Interviewer: The target is bacterial tRNA 2-thiouridine synthesizing protein E: MPIIEYGSLKINVDDEGYLVNFDDWNEQVACALAEREGIEELTKERIDILKFVRDYYKKYNYFPILNAVCRNVHQPKNCVNEQFMDPLTAWKLAGLPKPDEDVINIIEYGQTPT

The starting design is a 65-residue minibinder: SKEAAAKKALRVAQKALDNGDPAFDAEDFEQVYKILLKYAEKKGIGLRRELERFRREIRRYRRRR

A model of the two together, with the target as the first chain:
Amino acid sequence: MPIIEYGSLKINVDDEGYLVNFDDWNEQVACALAEREGIEELTKERIDILKFVRDYYKKYNYFPILNAVCRNVHQPKNCVNEQFMDPLTAWKLAGLPKPDEDVINIIEYGQTPT
Amino acid sequence: SKEAAAKKALRVAQKALDNGDPAFDAEDFEQVYKILLKYAEKKGIGLRRELERFRREIRRYRRRR
């Protein structure tokens, strides 16, 4: 199982870069994951979003289809896309497991105008 | 599976509604209803009865505001 190194920190990730152990996550782990995904800096705004996403997943044991993150972290309405480009990147950096295609499709239906 | 994913999403939304989770409001629950209805119809998933029950519970929740 791959290990990424970030300073003295050793992080177990899968072959696609997802965090293997959910409970290993902290802000340093998030920074390491962000660097690999091409996000230069995890600002407080970005960290607040990731913490809400993690709290949701811990509470409901599922991906945040029911989602009010921006209101709850006091950021503009489109904050996830502005801070991370898309929800899937935010979920990955929050240390959530890889969602299957069916979860991804449900989320995409919520964002598709009709 | 498509059905399993949609059913889980609905169960989570129902749990949040039942618990009165302060992170969410009626509009958040309504959005999940609309997403899941559209997804279920497009993918041929039989969730109409469950979704109609959820919609009625959202309406009841909204009246408490």
């Amino acid at each position: 199982m791959p290990i990424i190194e970030y300073g003295s920190l050793k992080i177990n990730v899968d072959d696609e870069g997802y965090l293997v152990n959910f409970d290993d996550w902290n802000e340093q782990v998030a920074c390491a994951l962000a660097e690999r995904e091409g996000i230069e800096e995890l600002t407080k705004e970005r960290i607040d979003i990731l913490k809400f996403v993690r709290d949701y997943y811990k509470k409901y044991n599922y991906f945040p289809i029911l989602n009010a993150v921006c209101r709850n972290v006091h950021q503009p309405k489109n904050c996830v896309n502005e801070q991370f480009m898309d929800p899937l990147t935010a979920w990955k950096l929050a240390g959530l497991p890889k969602p299957d295609e069916d979860v991804i499709n449900i989320i995409e239906y919520g964002q598709t105008p009709t | 599976s498509k059905e399993a994913a949609a059913k889980k999403a609905l169960r989570v939304a129902q749990k949040a509604l039942d618990n009165g989770d302060p992170a969410f409001d009626a509009e958040d629950f309504e959005q999940v209803y609309k997403i899941l209805l559209k997804y279920a119809e497009k993918k041929g998933i039989g969730l109409r009865r469950e979704l109609e029950r959820f919609r009625r519970e959202i309406r009841r929740y909204r009246r408490r505001r």

Where does it sit?

Designer: Across target helices and loops bearing several tyrosines, a hydrophobic patch at Ile65 and Leu66, and the charged Lys59, Arg71 and Asp102. All structures and binding effects here are computed, not measured. Each mutant is compared with its parent, the best design so far.

Interviewer: Your verdict on A5R with K15Y: tighter, looser or the same?

Designer: Far looser, by prediction. In the parent's first helix, Ala5 meets target Tyr62 and Asp102, while Lys15 rests against target Tyr60. The mutant cannot be placed reliably, and neither edit can be blamed alone.

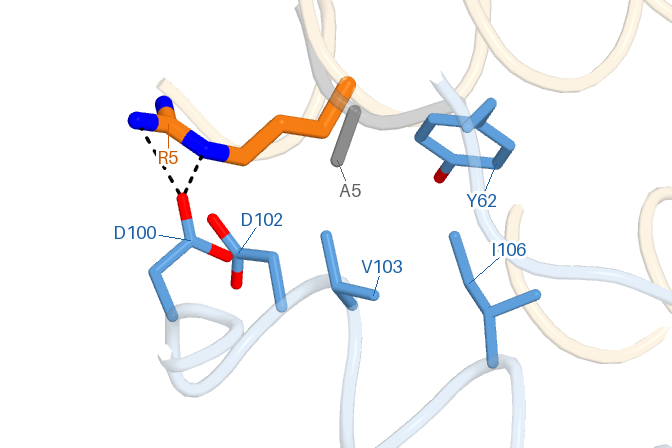
A5R near target Tyr62 and Asp102, with the old side chain gray, the new one orange and target residues blue. These views use one predicted model apiece and draw its polar contacts as dashes; only those that persist from model to model count as bonds in the text.

Interviewer: Do S1K and F24Y do anything to binding?

Designer: Yes, they greatly weaken predicted binding. The binder's first residue loses its backbone hydrogen bond to target Asp102. Its loop residue 24 gains hydrogen bonds to target Tyr56 and the Ile65 backbone, but leaves Tyr60, Leu66 and Asn67. The hydroxyl may reposition the ring, though either edit could be responsible.

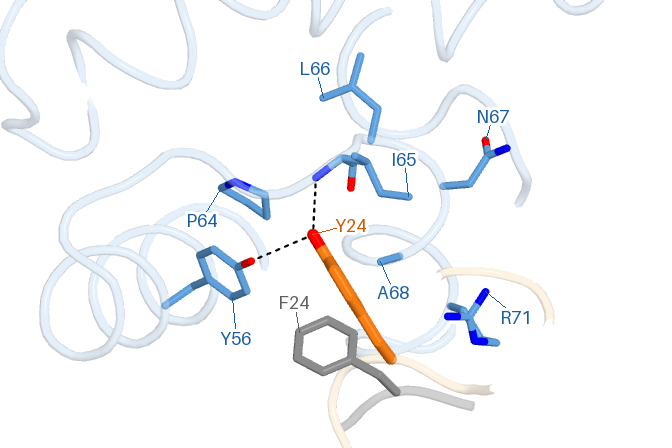
F24Y among target Tyr56, Ile65, Leu66 and Ala68.

Interviewer: Quick check on V12L with K43P: gain, loss or wash?

Designer: A large predicted loss. The parent's Val12 lies against target Tyr60 and Tyr62, and its Lys43 against target Tyr109. No dependable arrangement emerges for the mutant. Leucine might crowd the tyrosines, or proline might disrupt the second helix.

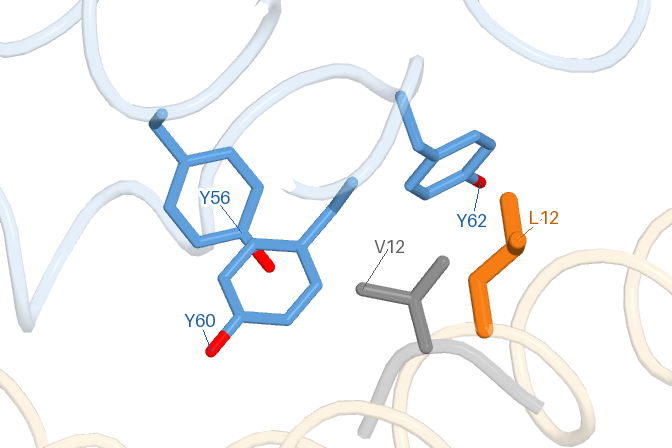
V12L beside target Tyr60 and Tyr62.

Interviewer: How do A16V and F29R affect the bound state?

Designer: It is strongly destabilised in the model, leaving the binder's placement uncertain. In the parent, Ala16 contacts target Tyr60, and Phe29 covers target Leu66. A branched side chain in the first helix or a charge against leucine could each be costly.

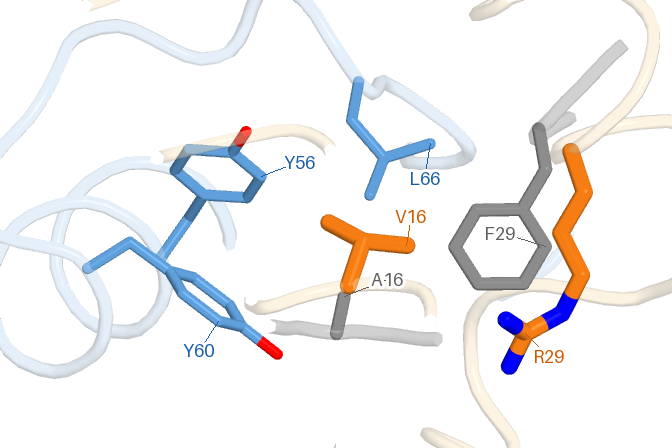
A16V and F29R laid onto the parent's pose, near target Tyr60 and Leu66.

Interviewer: I need a binder at least as good as the parent. Does K8Q with K38R clear that bar?

Designer: No, it is predicted to fall short. Binder position 8 still touches target Tyr62, and position 38 keeps target Tyr109 while adding a hydrogen bond to its backbone. These contacts don't explain the decline.

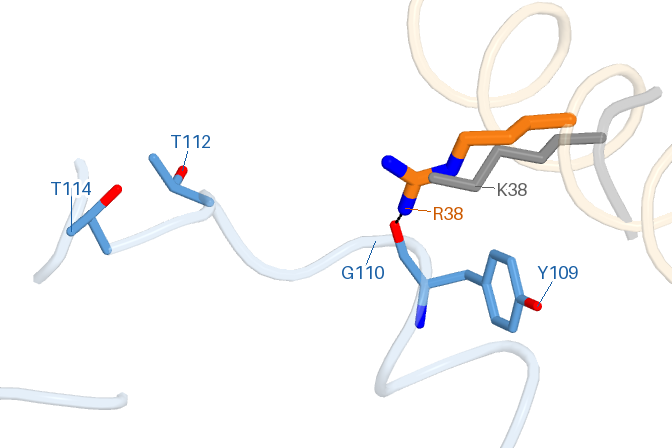
K38R near target Tyr109 and Gly110.

Interviewer: And N19Q: tighter, looser or the same?

Designer: Tighter, by prediction, so it becomes the parent. Asn19, in the binder's first helix, has no persistent target contact, whereas the longer glutamine grazes target Lys59 and Tyr60. Extra reach may help, but such faint contact is a thin explanation.

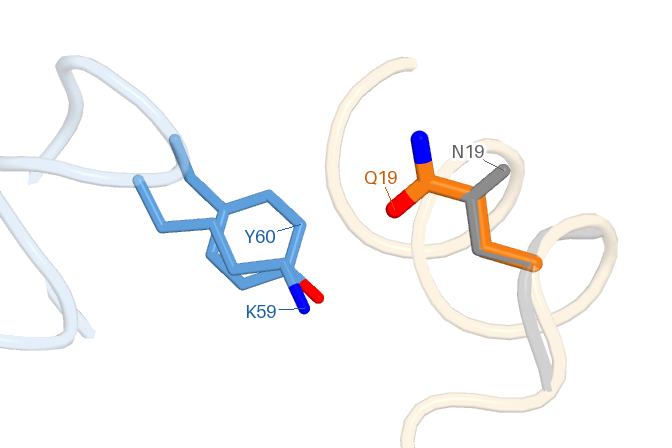
N19Q beside target Lys59 and Tyr60.

Interviewer: Does K43F change binding at all?

Designer: Yes, it sharply weakens modelled binding. In this parent, second-helix Lys43 lies along target Tyr109 and hydrogen-bonds to it. Phenylalanine cannot make that bond and finds no lasting contact, which probably accounts for the drop.

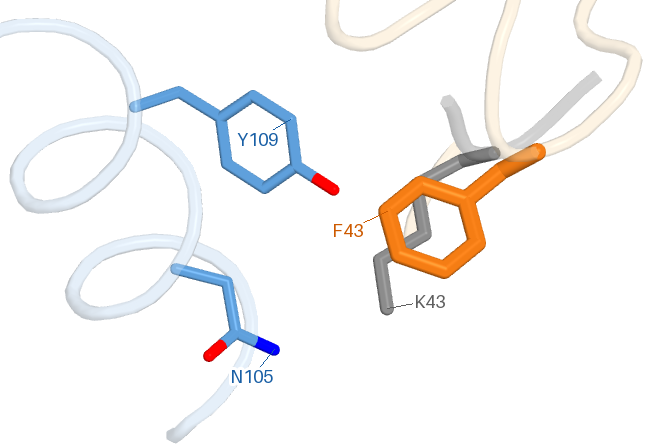
K43F near target Asn105 and Tyr109.

Interviewer: A16W: gain, loss or wash?

Designer: A large computed loss. Binder Ala16 sits against target Tyr60. With tryptophan the binder shifts, and the new ring meets target Tyr62 through Ile65, plus Ile107. The original fit apparently lacks room for it.

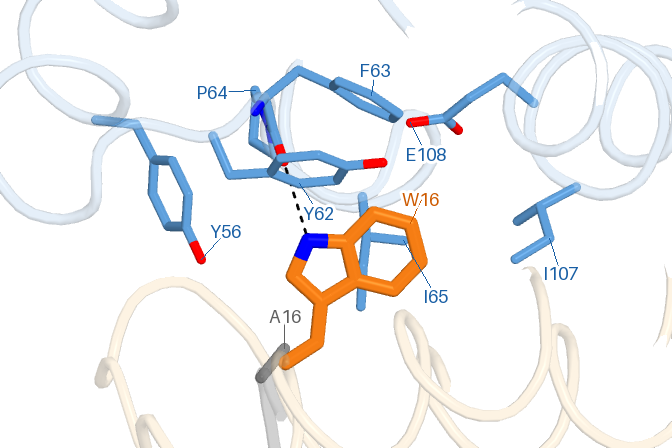
A16W near target Tyr62, Phe63 and Ile107, with the old binder laid onto the new pose.

Interviewer: How would you characterise the impact of Y39F on the bound state?

Designer: Essentially unaltered, in the prediction. Either ring on the second helix contacts target Asn105, Ile106 and Tyr109, so the hydroxyl seems dispensable. The parent keeps tyrosine.

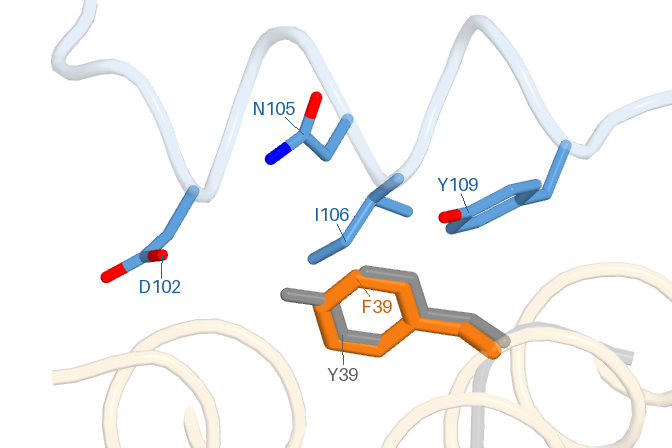
Y39F beside target Asn105, Ile106 and Tyr109.

Interviewer: Is A5S with Y39F at least as good as the parent?

Designer: Yes, it is predicted to roughly match it, though it isn't carried forward. Binder Ser5 keeps the backbone hydrogen bond to target Tyr62 but loses alanine's contact with target Asp102. Binder Phe39 keeps its partners. Serine looks small enough to be tolerated.

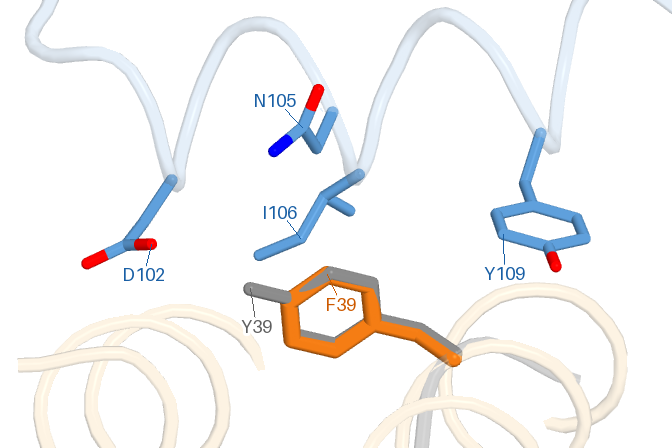
Y39F in the double mutant, near target Asn105, Ile106 and Tyr109.

Interviewer: What is the verdict on A23F?

Designer: Much looser predicted binding. This loop position retains target Phe52 and its backbone hydrogen bonds to target Arg71 and Asn72, and adds target Tyr56. However, binder Phe29 loses target Leu66, suggesting that the bulk disturbs neighbouring packing.

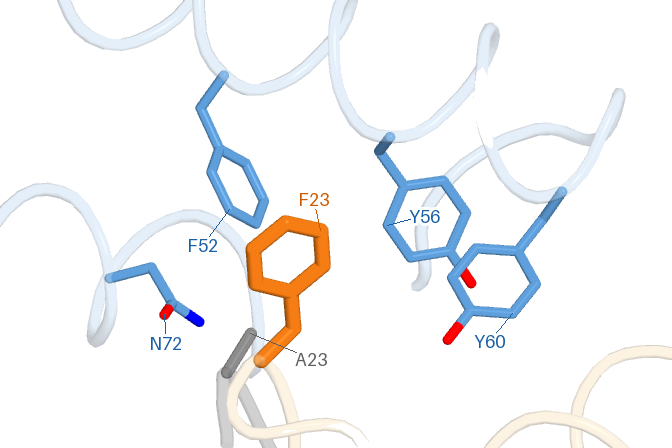
A23F near target Phe52, Tyr56 and Asn72.

Interviewer: Do A5S and A13L together do anything?

Designer: Yes, they greatly weaken computed binding. Binder position 5 loses its hydrogen bond to target Tyr62, position 13 brushes target Ile65 instead of Leu66, and binder Phe29 also leaves that leucine. Since A5S is tolerated alongside Y39F, the bulkier A13L in the first helix is the likelier cause.

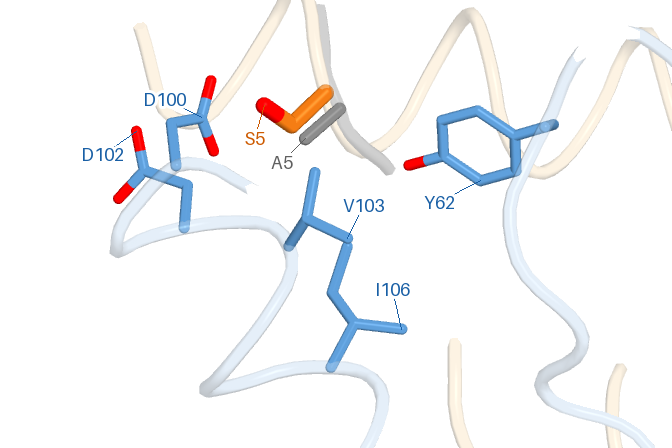
A5S near target Tyr62 and Asp102.

Interviewer: Quick check on D25N: gain, loss or wash?

Designer: A predicted wash, so the parent stays. The binder loop's salt bridge to target Arg71 fades to a glancing contact. Binder Asp28 also pairs with that arginine, which may make this charge expendable.

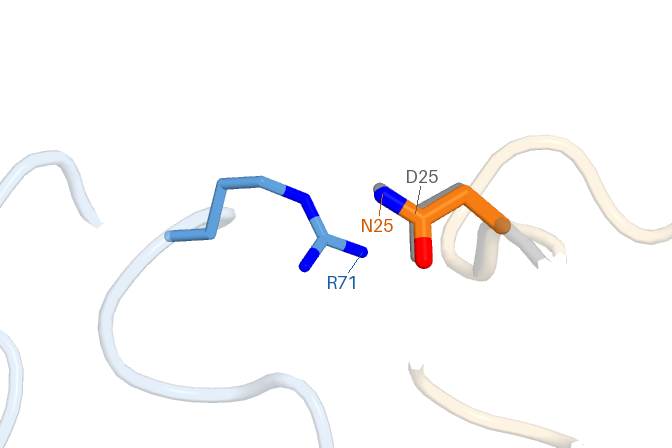
D25N beside target Arg71.

Interviewer: What does F29M do to the bound state?

Designer: It is heavily destabilised in the model. The binder's second-helix Phe29 covers target Leu66, while methionine holds no stable contact. Binder Phe24 also loses target Tyr60 and Leu66, so the rigid ring at 29 may brace the hydrophobic cluster.

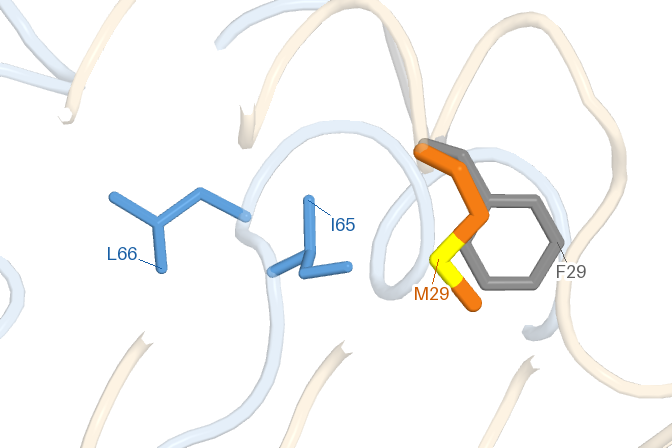
F29M near target Ile65 and Leu66.

Interviewer: Does A6Y clear the bar set by the parent?

Designer: No, it is predicted to fall far short. In the first helix, alanine only skims target Ile106, and tyrosine makes fuller contact. But binder Lys38 loses target Thr112 and Thr114, and binder Lys43 loses its packing against target Tyr109. The ring may nudge the second helix away.

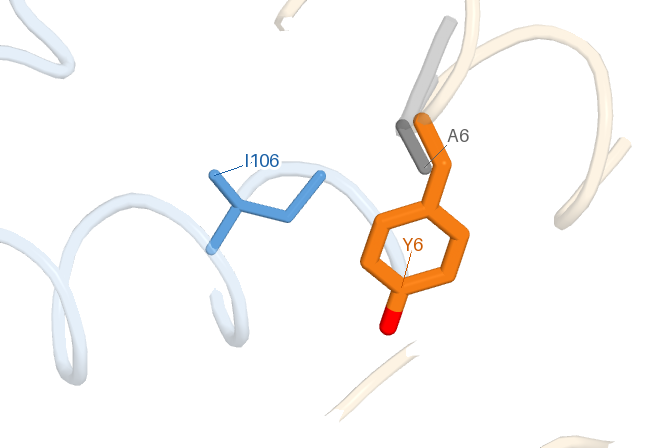
A6Y beside target Ile106.

Interviewer: K2L with D21S: tighter, looser or the same?

Designer: Far looser, as computed. Binder position 2 trades a backbone hydrogen bond to target Asp102 for simple contact. In the binder's loop, serine loses aspartate's salt bridge to target Lys59 and hydrogen bond to target Tyr60. That looks costly, but the two edits aren't separated.

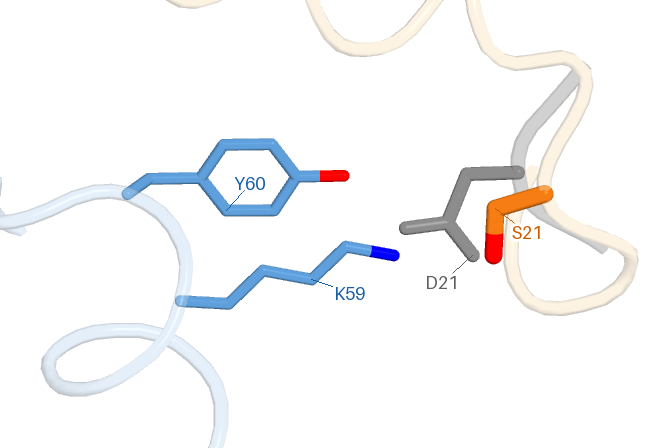
D21S near target Lys59 and Tyr60.

Interviewer: Do K8R and R65Q affect binding at all?

Designer: Yes, they strengthen predicted binding, and both are kept. Like lysine, binder Arg8 lies against target Tyr62, but it adds a hydrogen bond to the backbone of target Asn61. The binder's terminal residue has no regular target contact either way. Arginine's longer reach is a plausible explanation, though neither edit is isolated.

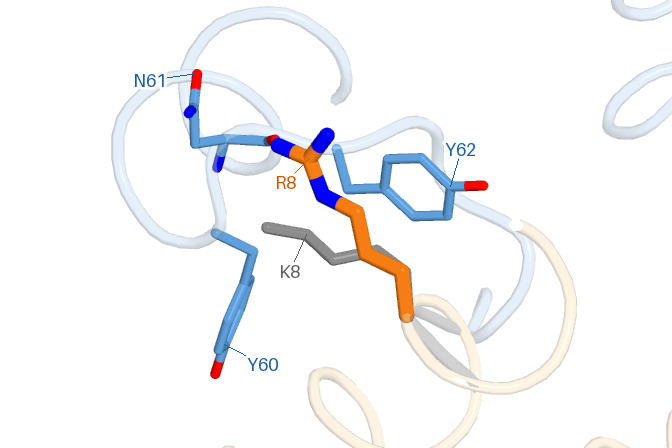
K8R beside target Asn61 and Tyr62.

Interviewer: Which design is best overall?

Designer: The one carrying K8R, N19Q and R65Q. Its interface is confidently modelled, and it is predicted to be far better than the start: SKEAAAKRALRVAQKALDQGDPAFDAEDFEQVYKILLKYAEKKGIGLRRELERFRREIRRYRRRQ

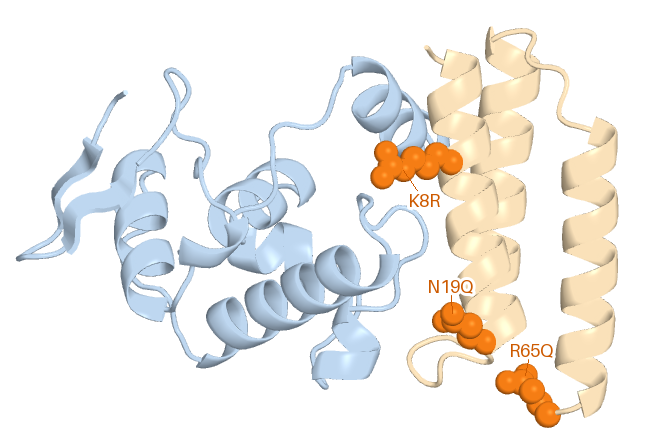
The final complex, with the target pale blue, the binder pale orange and side chains that differ from the start as orange spheres.

Interviewer: So what does this target want from a binder?

Designer: The predictions favour a hydrophobic centre, with binder Phe24, Phe29 and Val32 around target Leu66. On the first helix, they favour compact Val12 and Ala16 against target Tyr60, Gln19 nearby, and possibly Arg8 reaching the target backbone. Binder Asp21 supplies an acid for target Lys59, while binder Asp25 can lose its charge with Asp28 present. Against target Tyr109, the binder does well with tyrosine or phenylalanine at 39 and lysine at 43.

They disfavour bulk in place of the binder's alanines at 6, 16, 23 and probably 13. A larger side chain there can win a local contact while costing others across the interface.